# Shaping a nanobody against a bacterial DUF4314 protein

A cysteine, with its small, polarizable sulfur side chain, sits on a strand among acidic neighbors in this bacterial DUF4314 domain-containing protein. That protein was the target for a nanobody whose loops were changed a few residues at a time.

Target sequence: MKYPNKDYIEHLRRKYPPGTRLQLGCMEDEFPVPPGSMGTVECIDDAGQIHMNWDCGRSLALIPGVDSFSRLPVPKEKDGDAR

Starting nanobody: EVQLLESGGGEVQPGGSLRLSCAASGFTLSSSYTSWYRQAPGKQREWVSTILSNGHTKYAESVKGRFTISRDNAKNTLYLQMSSLRAEDTAVYYCAADEFPSRFRDYSDADSFDYWGQGTLVTVKP

A model of the two together, with the target as the first chain:
């Protein structure tokens, strides 16, 4: 089986829990989501792909280490220690 | 040799139910993305549903709430339980599998999957 290390998958799930907002940088695909598109993480699978509900209606998954993307800032109710 | 063999298709009245099966040999379904697609005459093949290795399920909006994908790992068999069938569900239904780490895609093209079954016809009378 060609599954990534279990610790890596847990790391991804911790970093990108369901509901996380992401912004696409770029991906190589025949019918890609447009660069800059935003979406919401649905889940992380055992192959390390991030399954997305893109705001544009697409469901194309992201592959960490292959596609470029960033987490959108989460709202802060408190900025820990106001720094 | 890898094979995917669909069964369970047939004719049904609107509102009826069918369960499709896809028996896999030559690889393990639970270690790949396994999906149902369908193609109506004269139309592009469209994605219906996927079950991931961890059991998470995904559905096209057109079938959400009416179709249920499932997998029996001991039998290495994929299922699609179809309910509340409509004339627009008439199509040849295919199971498909990708070897990891192929990207999950919400579209279909002729060469996007490693393995395809030969299809089973579902006809919902108008």
């Amino acid at each position: 089986m060609k599954y990534p290390n279990k610790d890596y998958i847990e790391h991804l799930r911790r970093k990108y829990p369901p509901g996380t907002r992401l912004q696409l940088g770029c991906m190589e695909d025949e019918f890609p989501v447009p660069p800059g598109s935003m979406g919401t993480v649905e889940c992380i699978d055992d192959a390390g792909q991030i399954h997305m509900n893109w705001d544009c209606g697409r469901s194309l998954a992201l592959i960490p280490g292959v596609d470029s993307f960033s987490r959108l800032p989460v709202p802060k109710e408190k900025d820990g220690d106001a720094r | 040799e890898v094979q995917l063999l669909e069964s369970g298709g047939g004719e049904v009245q609107p509102g009826g139910s069918l369960r499709l099966s896809c028996a896999a040999s030559g690889f393990t379904l639970s270690s790949s993305y396994t999906s149902w697609y369908r193609q109506a005459p004269g139309k592009q093949r469209e994605w219906v549903s996927t079950i991931l290795s961890n059991g998470h399920t995904k559905y096209a909006e057109s079938v959400k709430g009416r179709f249920t994908i499932s997998r029996d790992n001991a039998k290495n068999t994929l299922y699609l339980q179809m309910s509340s069938l409509r004339a627009e569900d008439t199509a040849v239904y295919y199971c498909a599998a990708d070897e990891f780490p192929s990207r999950f895609r919400d579209y279909s093209d002729a060469d996007s999957f490693d393995y395809w079954g030969q299809g089973t016809l579902v006809t919902v009378k108008p």

Every structure and binding outcome here was predicted by computer, and none was measured. Each variant was built on the best design up to that point, called the parent sequence, and compared with it. Residues are numbered sequentially along each chain, without an antibody numbering scheme.

## 1. F104N+R105Y+D106Q

The CDR3 substitutions F104N+R105Y+D106Q were predicted to impair binding. They replaced a phenyl ring and two opposite charges with neutral, polar side chains. Neither this variant nor the starting nanobody could be placed reliably on the target, so no contacts explain the difference. The starting design remained the parent sequence.

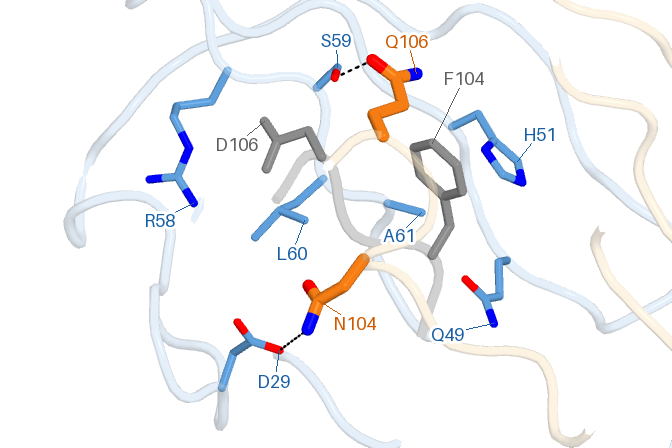
F104N and D106Q near target Q49, H51, R58 and S59, with old side chains in gray, new ones in orange and target residues in blue. These views use one predicted model apiece and draw its polar contacts as dashes; the text counts only contacts that most of the models share.

## 2. Y107L

With Y107L in CDR3, the nanobody was expected to be a stronger binder. A well-defined complex now emerged, in which the leucine rested against target R58. Arginine has a hydrocarbon stem that can accommodate a nonpolar neighbor, which may have helped, although there was no dependable view of the original tyrosine for comparison. Y107L was carried forward.

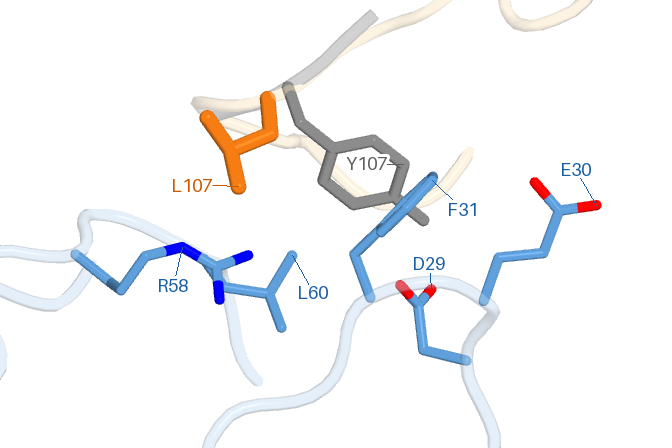
Y107L beside target D29, E30, F31, R58 and L60.

## 3. R103D+D106E

The modelled interface deteriorated sharply with R103D+D106E, both in CDR3. In the parent sequence, binder R103 formed salt bridges with target D29 and D67, lay against target L60 and I63, and hydrogen bonded to the backbone of target A61. Binder D106 paired with the charge of target R58 and bonded to the backbone of target S59.

The variant had no reliable binding position. An aspartate at 103 would probably be repelled by the two acids that arginine had joined, while the longer glutamate at 106 might overshoot its partners. Their effects could not be separated, and both were discarded.

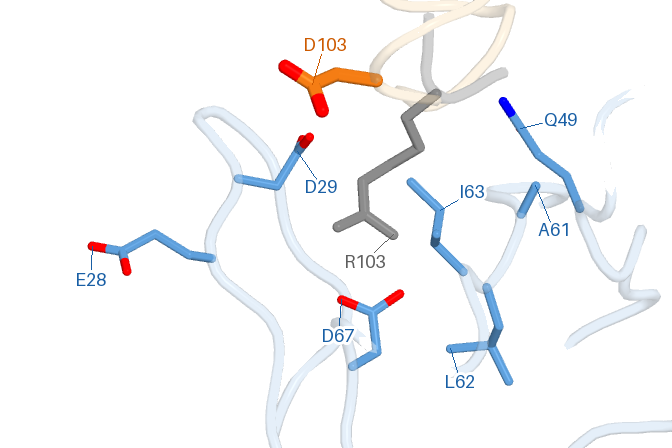
R103D, with the variant laid onto the earlier design's pose, near target D29, A61, I63 and D67.

## 4. R105N+D109E

Another CDR3 pair, R105N+D109E, was computed to be unfavorable. Binder R105 had made its own salt bridge to target D29 and leaned on target L60, while binder D109 sat near the like charge of target E30. The substitutions therefore removed an attractive charge and preserved a potentially repulsive one. That is a plausible reason for the result, but the variant's placement was too uncertain to confirm it. The parent sequence stayed.

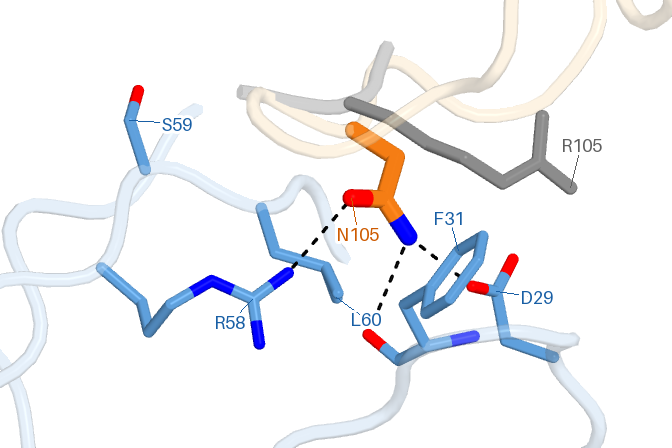
R105N with target D29, F31, R58, S59 and L60.

## 5. N54H+S102R+L107Y

Combining a CDR2 change with two in CDR3, N54H+S102R+L107Y was predicted to improve binding. Binder N54 had only grazed target R13, I44, D45 and D46, whereas histidine settled against D45. Binder position 102 kept its backbone hydrogen bond to target Q49. The restored tyrosine at 107 exchanged leucine's contact with target R58 for packing and a backbone hydrogen bond at target S59.

Other binder residues engaged too: Y33 bonded to target Q49, K58 met target H51, and the R105 backbone bonded to target S59. No single substitution can take the credit, but leucine at 107 was evidently dispensable in this setting. All three entered the parent sequence.

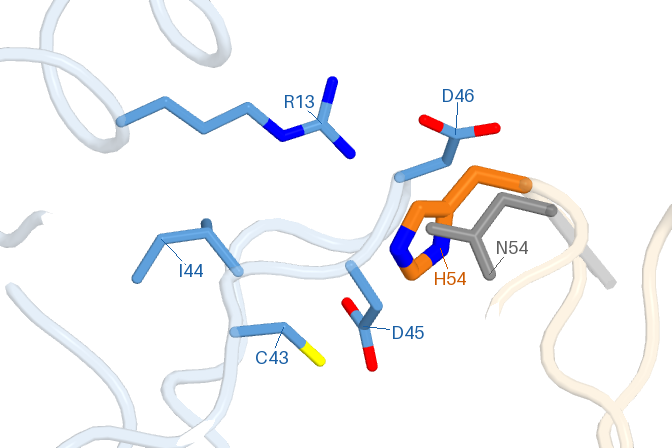
N54H beside target R13 and the stretch from C43 to D46.

## 6. H54A+Y107L

The H54A+Y107L variant was expected to be a weaker binder. It removed the histidine ring from target D45 and the tyrosine from target S59, and the complex was no longer well defined. Since Y107L had been favorable in the starting design, either the alanine did the damage or the preference at 107 depended on the surrounding sequence. Neither substitution was kept.

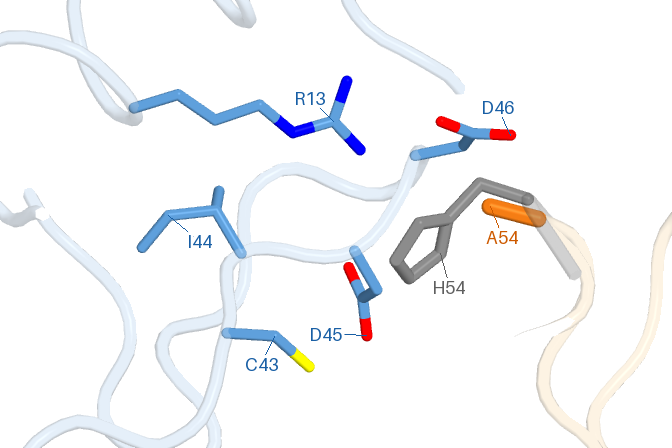
H54A near target R13, C43, I44, D45 and D46.

## 7. H56F+S112N

With H56F+S112N, the modelled interface improved greatly. In CDR2, binder H56 had hydrogen bonded to target E42 and lain against E42 and C43. Phenylalanine gave up the bond and kept the packing, and its nonpolar ring may better suit the cysteine and the glutamate's carbon stem. Binder position 112, in CDR3, had no lasting contact before or after.

Elsewhere, binder S53 gained a hydrogen bond to target D46, binder H54 reached target C43, and binder F100 met target Y3. Binder K58 lost its contacts with target E42 and H51. Location makes H56F the likelier cause, although it was never tested alone. Both substitutions were adopted.

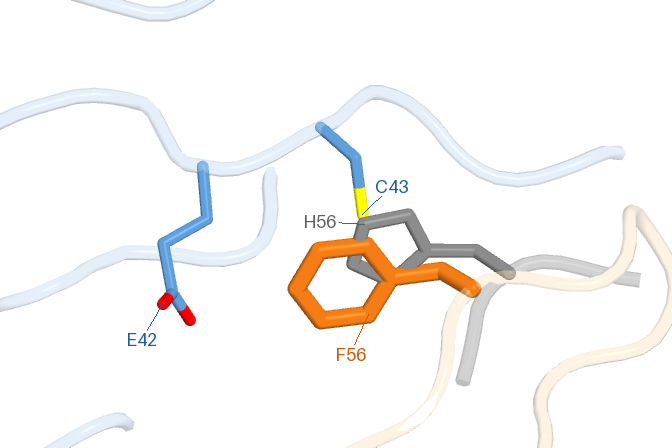
H56F next to target E42 and C43.

## 8. F100L

F100L in CDR3 was predicted to be harmless, leaving binding about the same. The phenylalanine had spanned target Y3, D46 and A47, while leucine retained only A47, and binder K58 returned to target E42. Either the ring's wider reach added little or the regained contact made up for it. With no clear advantage to leucine, the parent sequence kept F100.

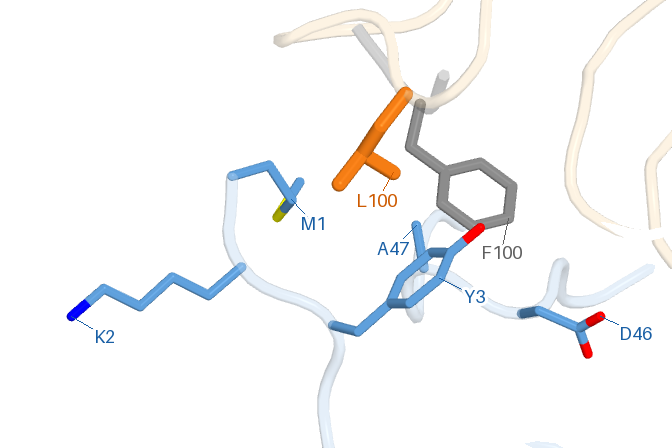
F100L among target M1, K2, Y3, D46 and A47.

## 9. R103L

On its own, R103L was computed to be highly unfavorable. This CDR3 arginine had bridged target D29 and D67, bonded to the backbones of target E28 and A61, and packed against target M27, L60 and I63. With leucine, no convincing complex formed in the model.

Leucine can offer nonpolar contact, but it lacks arginine's reach, charge and side-chain hydrogen bond donors. This part of the target thus appeared to need more than hydrophobic packing, and R103 was retained.

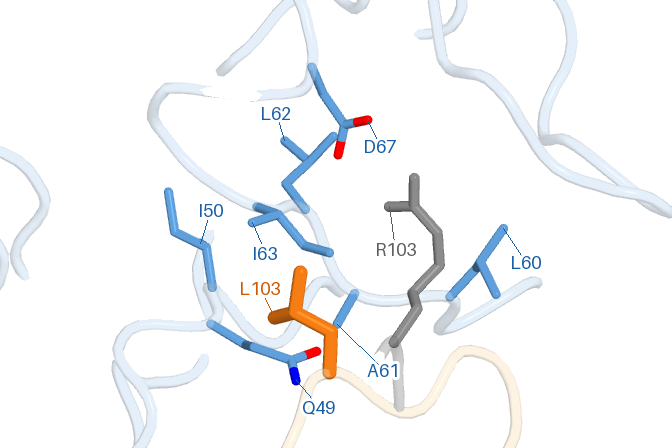
R103L, with the variant laid onto the earlier design's pose, near target L60, A61, I63 and D67.

## 10. F100P+F104I

Replacing both CDR3 phenylalanines through F100P+F104I was predicted to impair binding severely. Binder F100 had covered target Y3, D46 and A47. Binder F104 had rested on target H51 while its backbone bonded to target Q49 and A61.

The variant could not be positioned with confidence. Proline restricts the backbone and isoleucine branches close to it, so either might have distorted a loop that relied on main-chain hydrogen bonds. Losing the ring against target H51 could also have mattered. The pair was dropped.

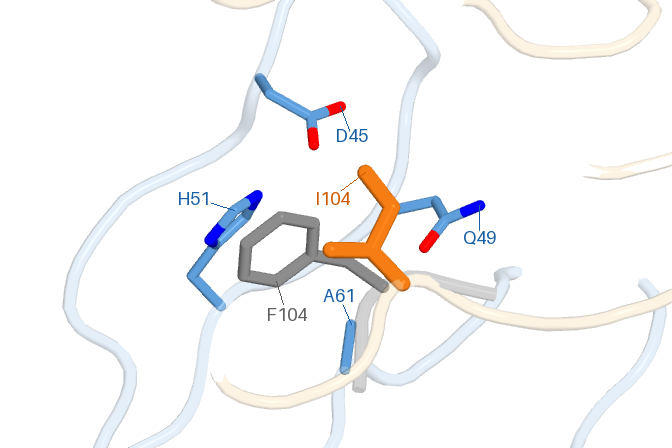
F104I with target D45, Q49, H51 and A61.

## 11. S31W+H54T+R102F

S31W+H54T+R102F, one substitution in each CDR, was expected to give a much weaker binder. Binder S31 had packed against target Y3 and hydrogen bonded to it, whereas tryptophan merely brushed target M1. At binder position 54, threonine touched target Y3 and D46 instead of C43 and D45. Binder F102 kept the backbone bond to target Q49 and added contact with target I63.

Although binder D106 also gained contact with target L60, binder Y33 let go of target D45 and binder S53 lost its bond to target D46. The extra packing apparently could not offset the losses around target Y3 and these acids. The parent sequence was unchanged.

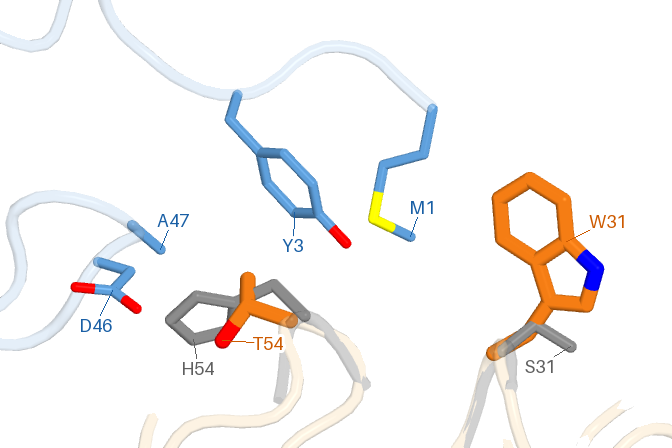
H54T and S31W, with the old binder laid onto the new pose, near target M1, Y3, D46 and A47.

## 12. H54V

The single CDR2 substitution H54V was predicted to be harmful. Valine still touched target D45 but no longer reached target C43. A short, branched, nonpolar side chain seemed a poorer match for this acidic strand than histidine's flat, polar ring, and H54 stayed.

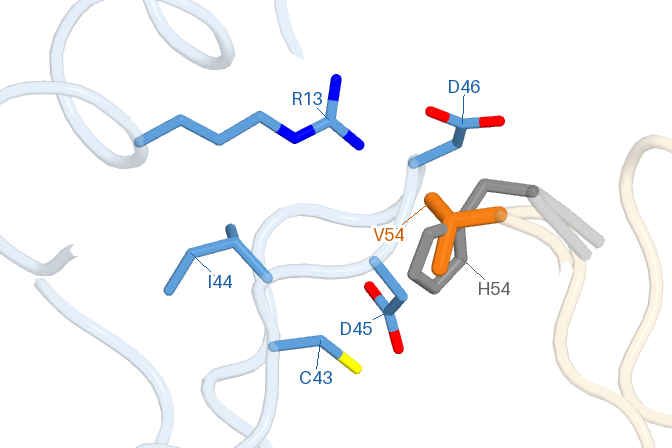
H54V beside target R13, C43, I44, D45 and D46.

## 13. H54N+R102G

Under H54N+R102G, the modelled interface deteriorated. Asparagine traded histidine's packing on target C43 and D45 for a hydrogen bond to the backbone of target I44. Glycine preserved the main-chain bond to target Q49, but nearby binder F100 lost contact with target Y3, D46 and A47. Glycine's flexibility may have loosened CDR3, though the change at 54 could also have contributed. Neither was carried forward.

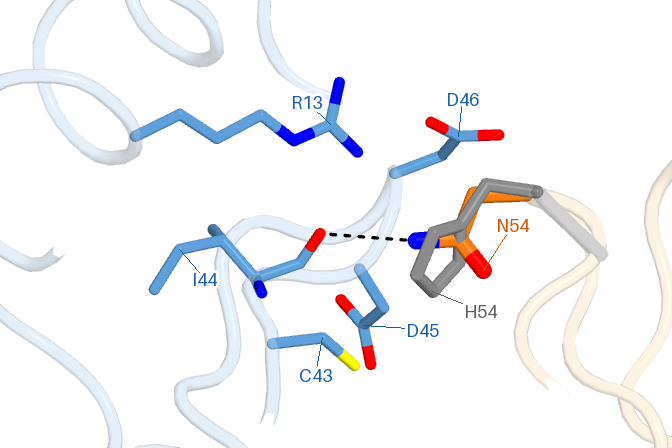
H54N near target R13 and residues C43 through D46.

## 14. R105G

R105G in CDR3 was computed to be strongly unfavorable. The arginine had formed a salt bridge with target D29 and lain along target L60, whereas glycine hardly reached target S59 and L60. The substitution did remove a positive charge from the vicinity of target R58, but any relief was apparently outweighed by the lost contacts and perhaps a floppier loop. The parent sequence kept R105.

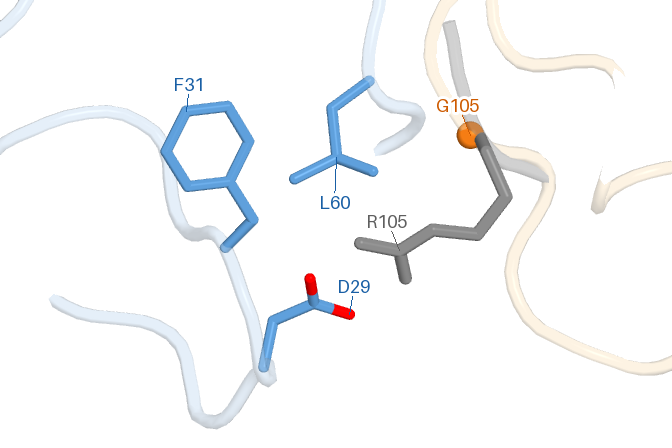
R105G with target D29, F31 and L60.

## 15. H54F

A nanobody carrying H54F was expected to be a weaker binder. Phenylalanine kept histidine's contacts with target C43 and D45 and extended to target R13, I44 and D46. Binder K58 also met target E42, and binder F100 met target K2.

These added contacts do not explain the outcome. One possibility is that a nonpolar ring covered charged groups without replacing their hydrogen bonds to water, a cost that histidine could lessen. H54 again remained.

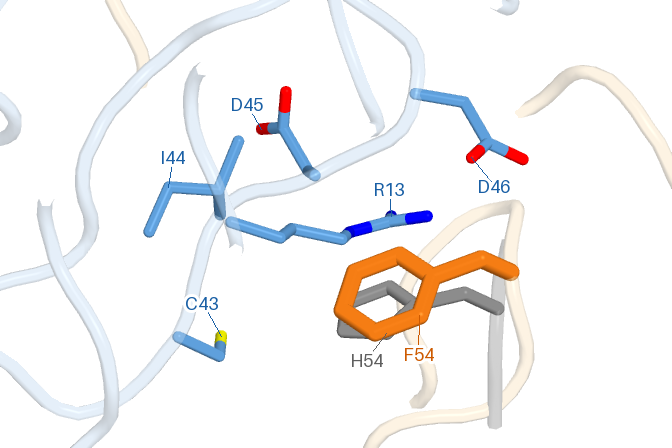
H54F among target R13, C43, I44, D45 and D46.

## 16. L29F+S31G

The CDR1 pair L29F+S31G was predicted to be helpful. Binder position 29 had no persistent target contact with either side chain. Glycine at 31 surrendered serine's hydrogen bonds and packing with target Y3, leaving only a glancing touch.

The contacts do not account for the gain. The pair may have changed how CDR1 folded against the rest of the nanobody, but that is conjecture. Both substitutions joined the parent sequence.

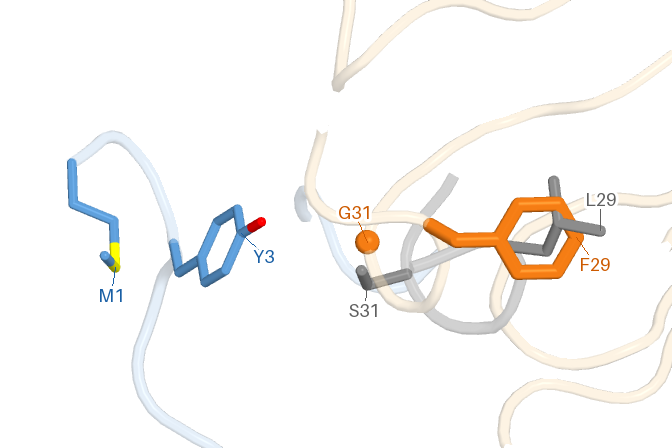
S31G and L29F with target M1 and Y3.

## 17. S53K

S53K in CDR2 was predicted to impair binding greatly. Serine had hydrogen bonded to target D46, but lysine scarcely touched that residue despite its complementary charge. Binder Y107 also lost a hydrogen bond to target H51. Lysine was probably too long to place its amine where the small hydroxyl had fitted, and S53 was kept.

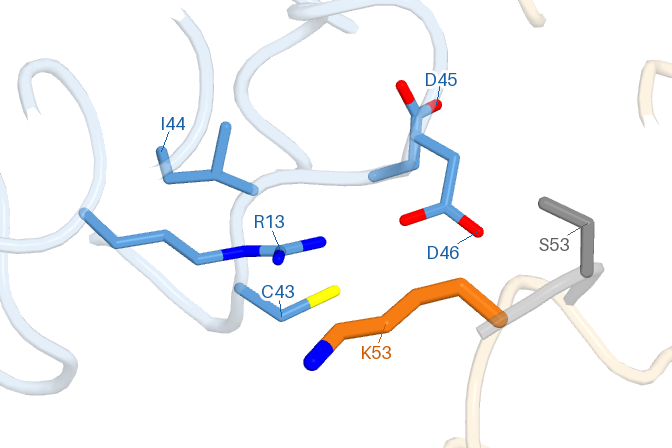
S53K near target R13, C43, I44, D45 and D46.

## 18. S53K+R102Q+F104H

S53K+R102Q+F104H was computed to be very unfavorable. In the parent sequence, binder S53 bonded to target D46, the backbones of binder R102 and F104 held target Q49, and F104 also engaged target H51 and A61. The variant had no trustworthy binding position. S53K had been very harmful by itself, so the result said little about the two CDR3 substitutions. None was adopted.

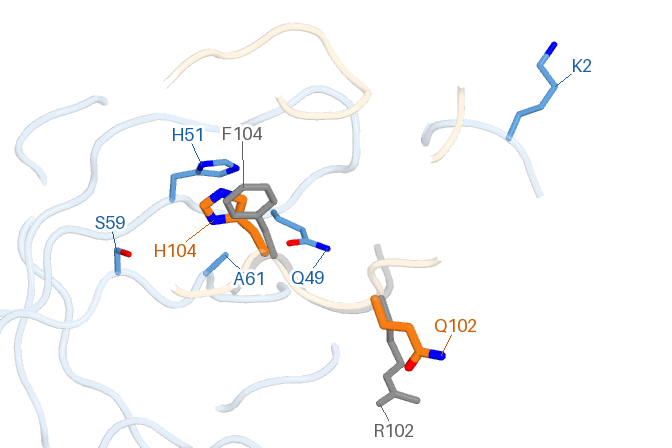
F104H and R102Q with target K2, Q49, H51, S59 and A61.

## The final design and what the target wants

The best design was variant 16, which differed from the start by L29F+S31G+N54H+H56F+S102R+S112N. It had a confidently modelled interface and was expected to be a far stronger binder than the starting nanobody.

Final sequence: EVQLLESGGGEVQPGGSLRLSCAASGFTFSGSYTSWYRQAPGKQREWVSTILSHGFTKYAESVKGRFTISRDNAKNTLYLQMSSLRAEDTAVYYCAADEFPRRFRDYSDADNFDYWGQGTLVTVKP

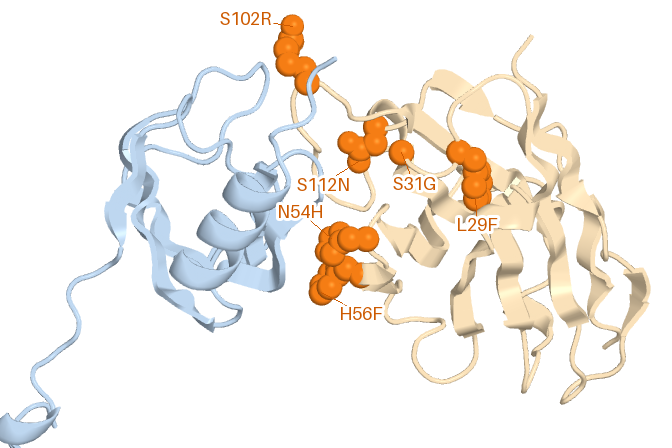
The whole final complex, with the target in pale blue, the binder in pale orange and side chains that differ from the start as orange spheres.

The predictions favor arginines at binder positions 103 and 105, where each replacement tested alone was very harmful. Both paired with target D29 and lay against target L60, and R103 also reached target D67. Around them, the binder backbone at 101, 102 and 104 bonded to target Q49, F104 packed against target H51, D106 paired with target R58, and Y107 engaged target H51 and S59. Keeping F104 and D106 looks prudent, although they were only changed in combinations.

Along the acidic stretch from target E42 to D46, the predictions favor a small hydrogen bond donor at binder position 53, histidine's polar ring at 54 and probably phenylalanine at 56. Binder Y33, L52 and K58 supported these through target D45, H51 and E42, respectively. Binder position 100 accepted phenylalanine or leucine, and F29 with G31 was favored as a pair in CDR1.

The same predictions argue against removing either key arginine, putting lysine at 53, or using valine or phenylalanine at 54. They also suggest caution with proline or glycine substitutions in CDR3. On this modelled surface, an extra contact or an opposite charge was no guarantee of improvement, and a side chain's length and polarity appeared to matter as well.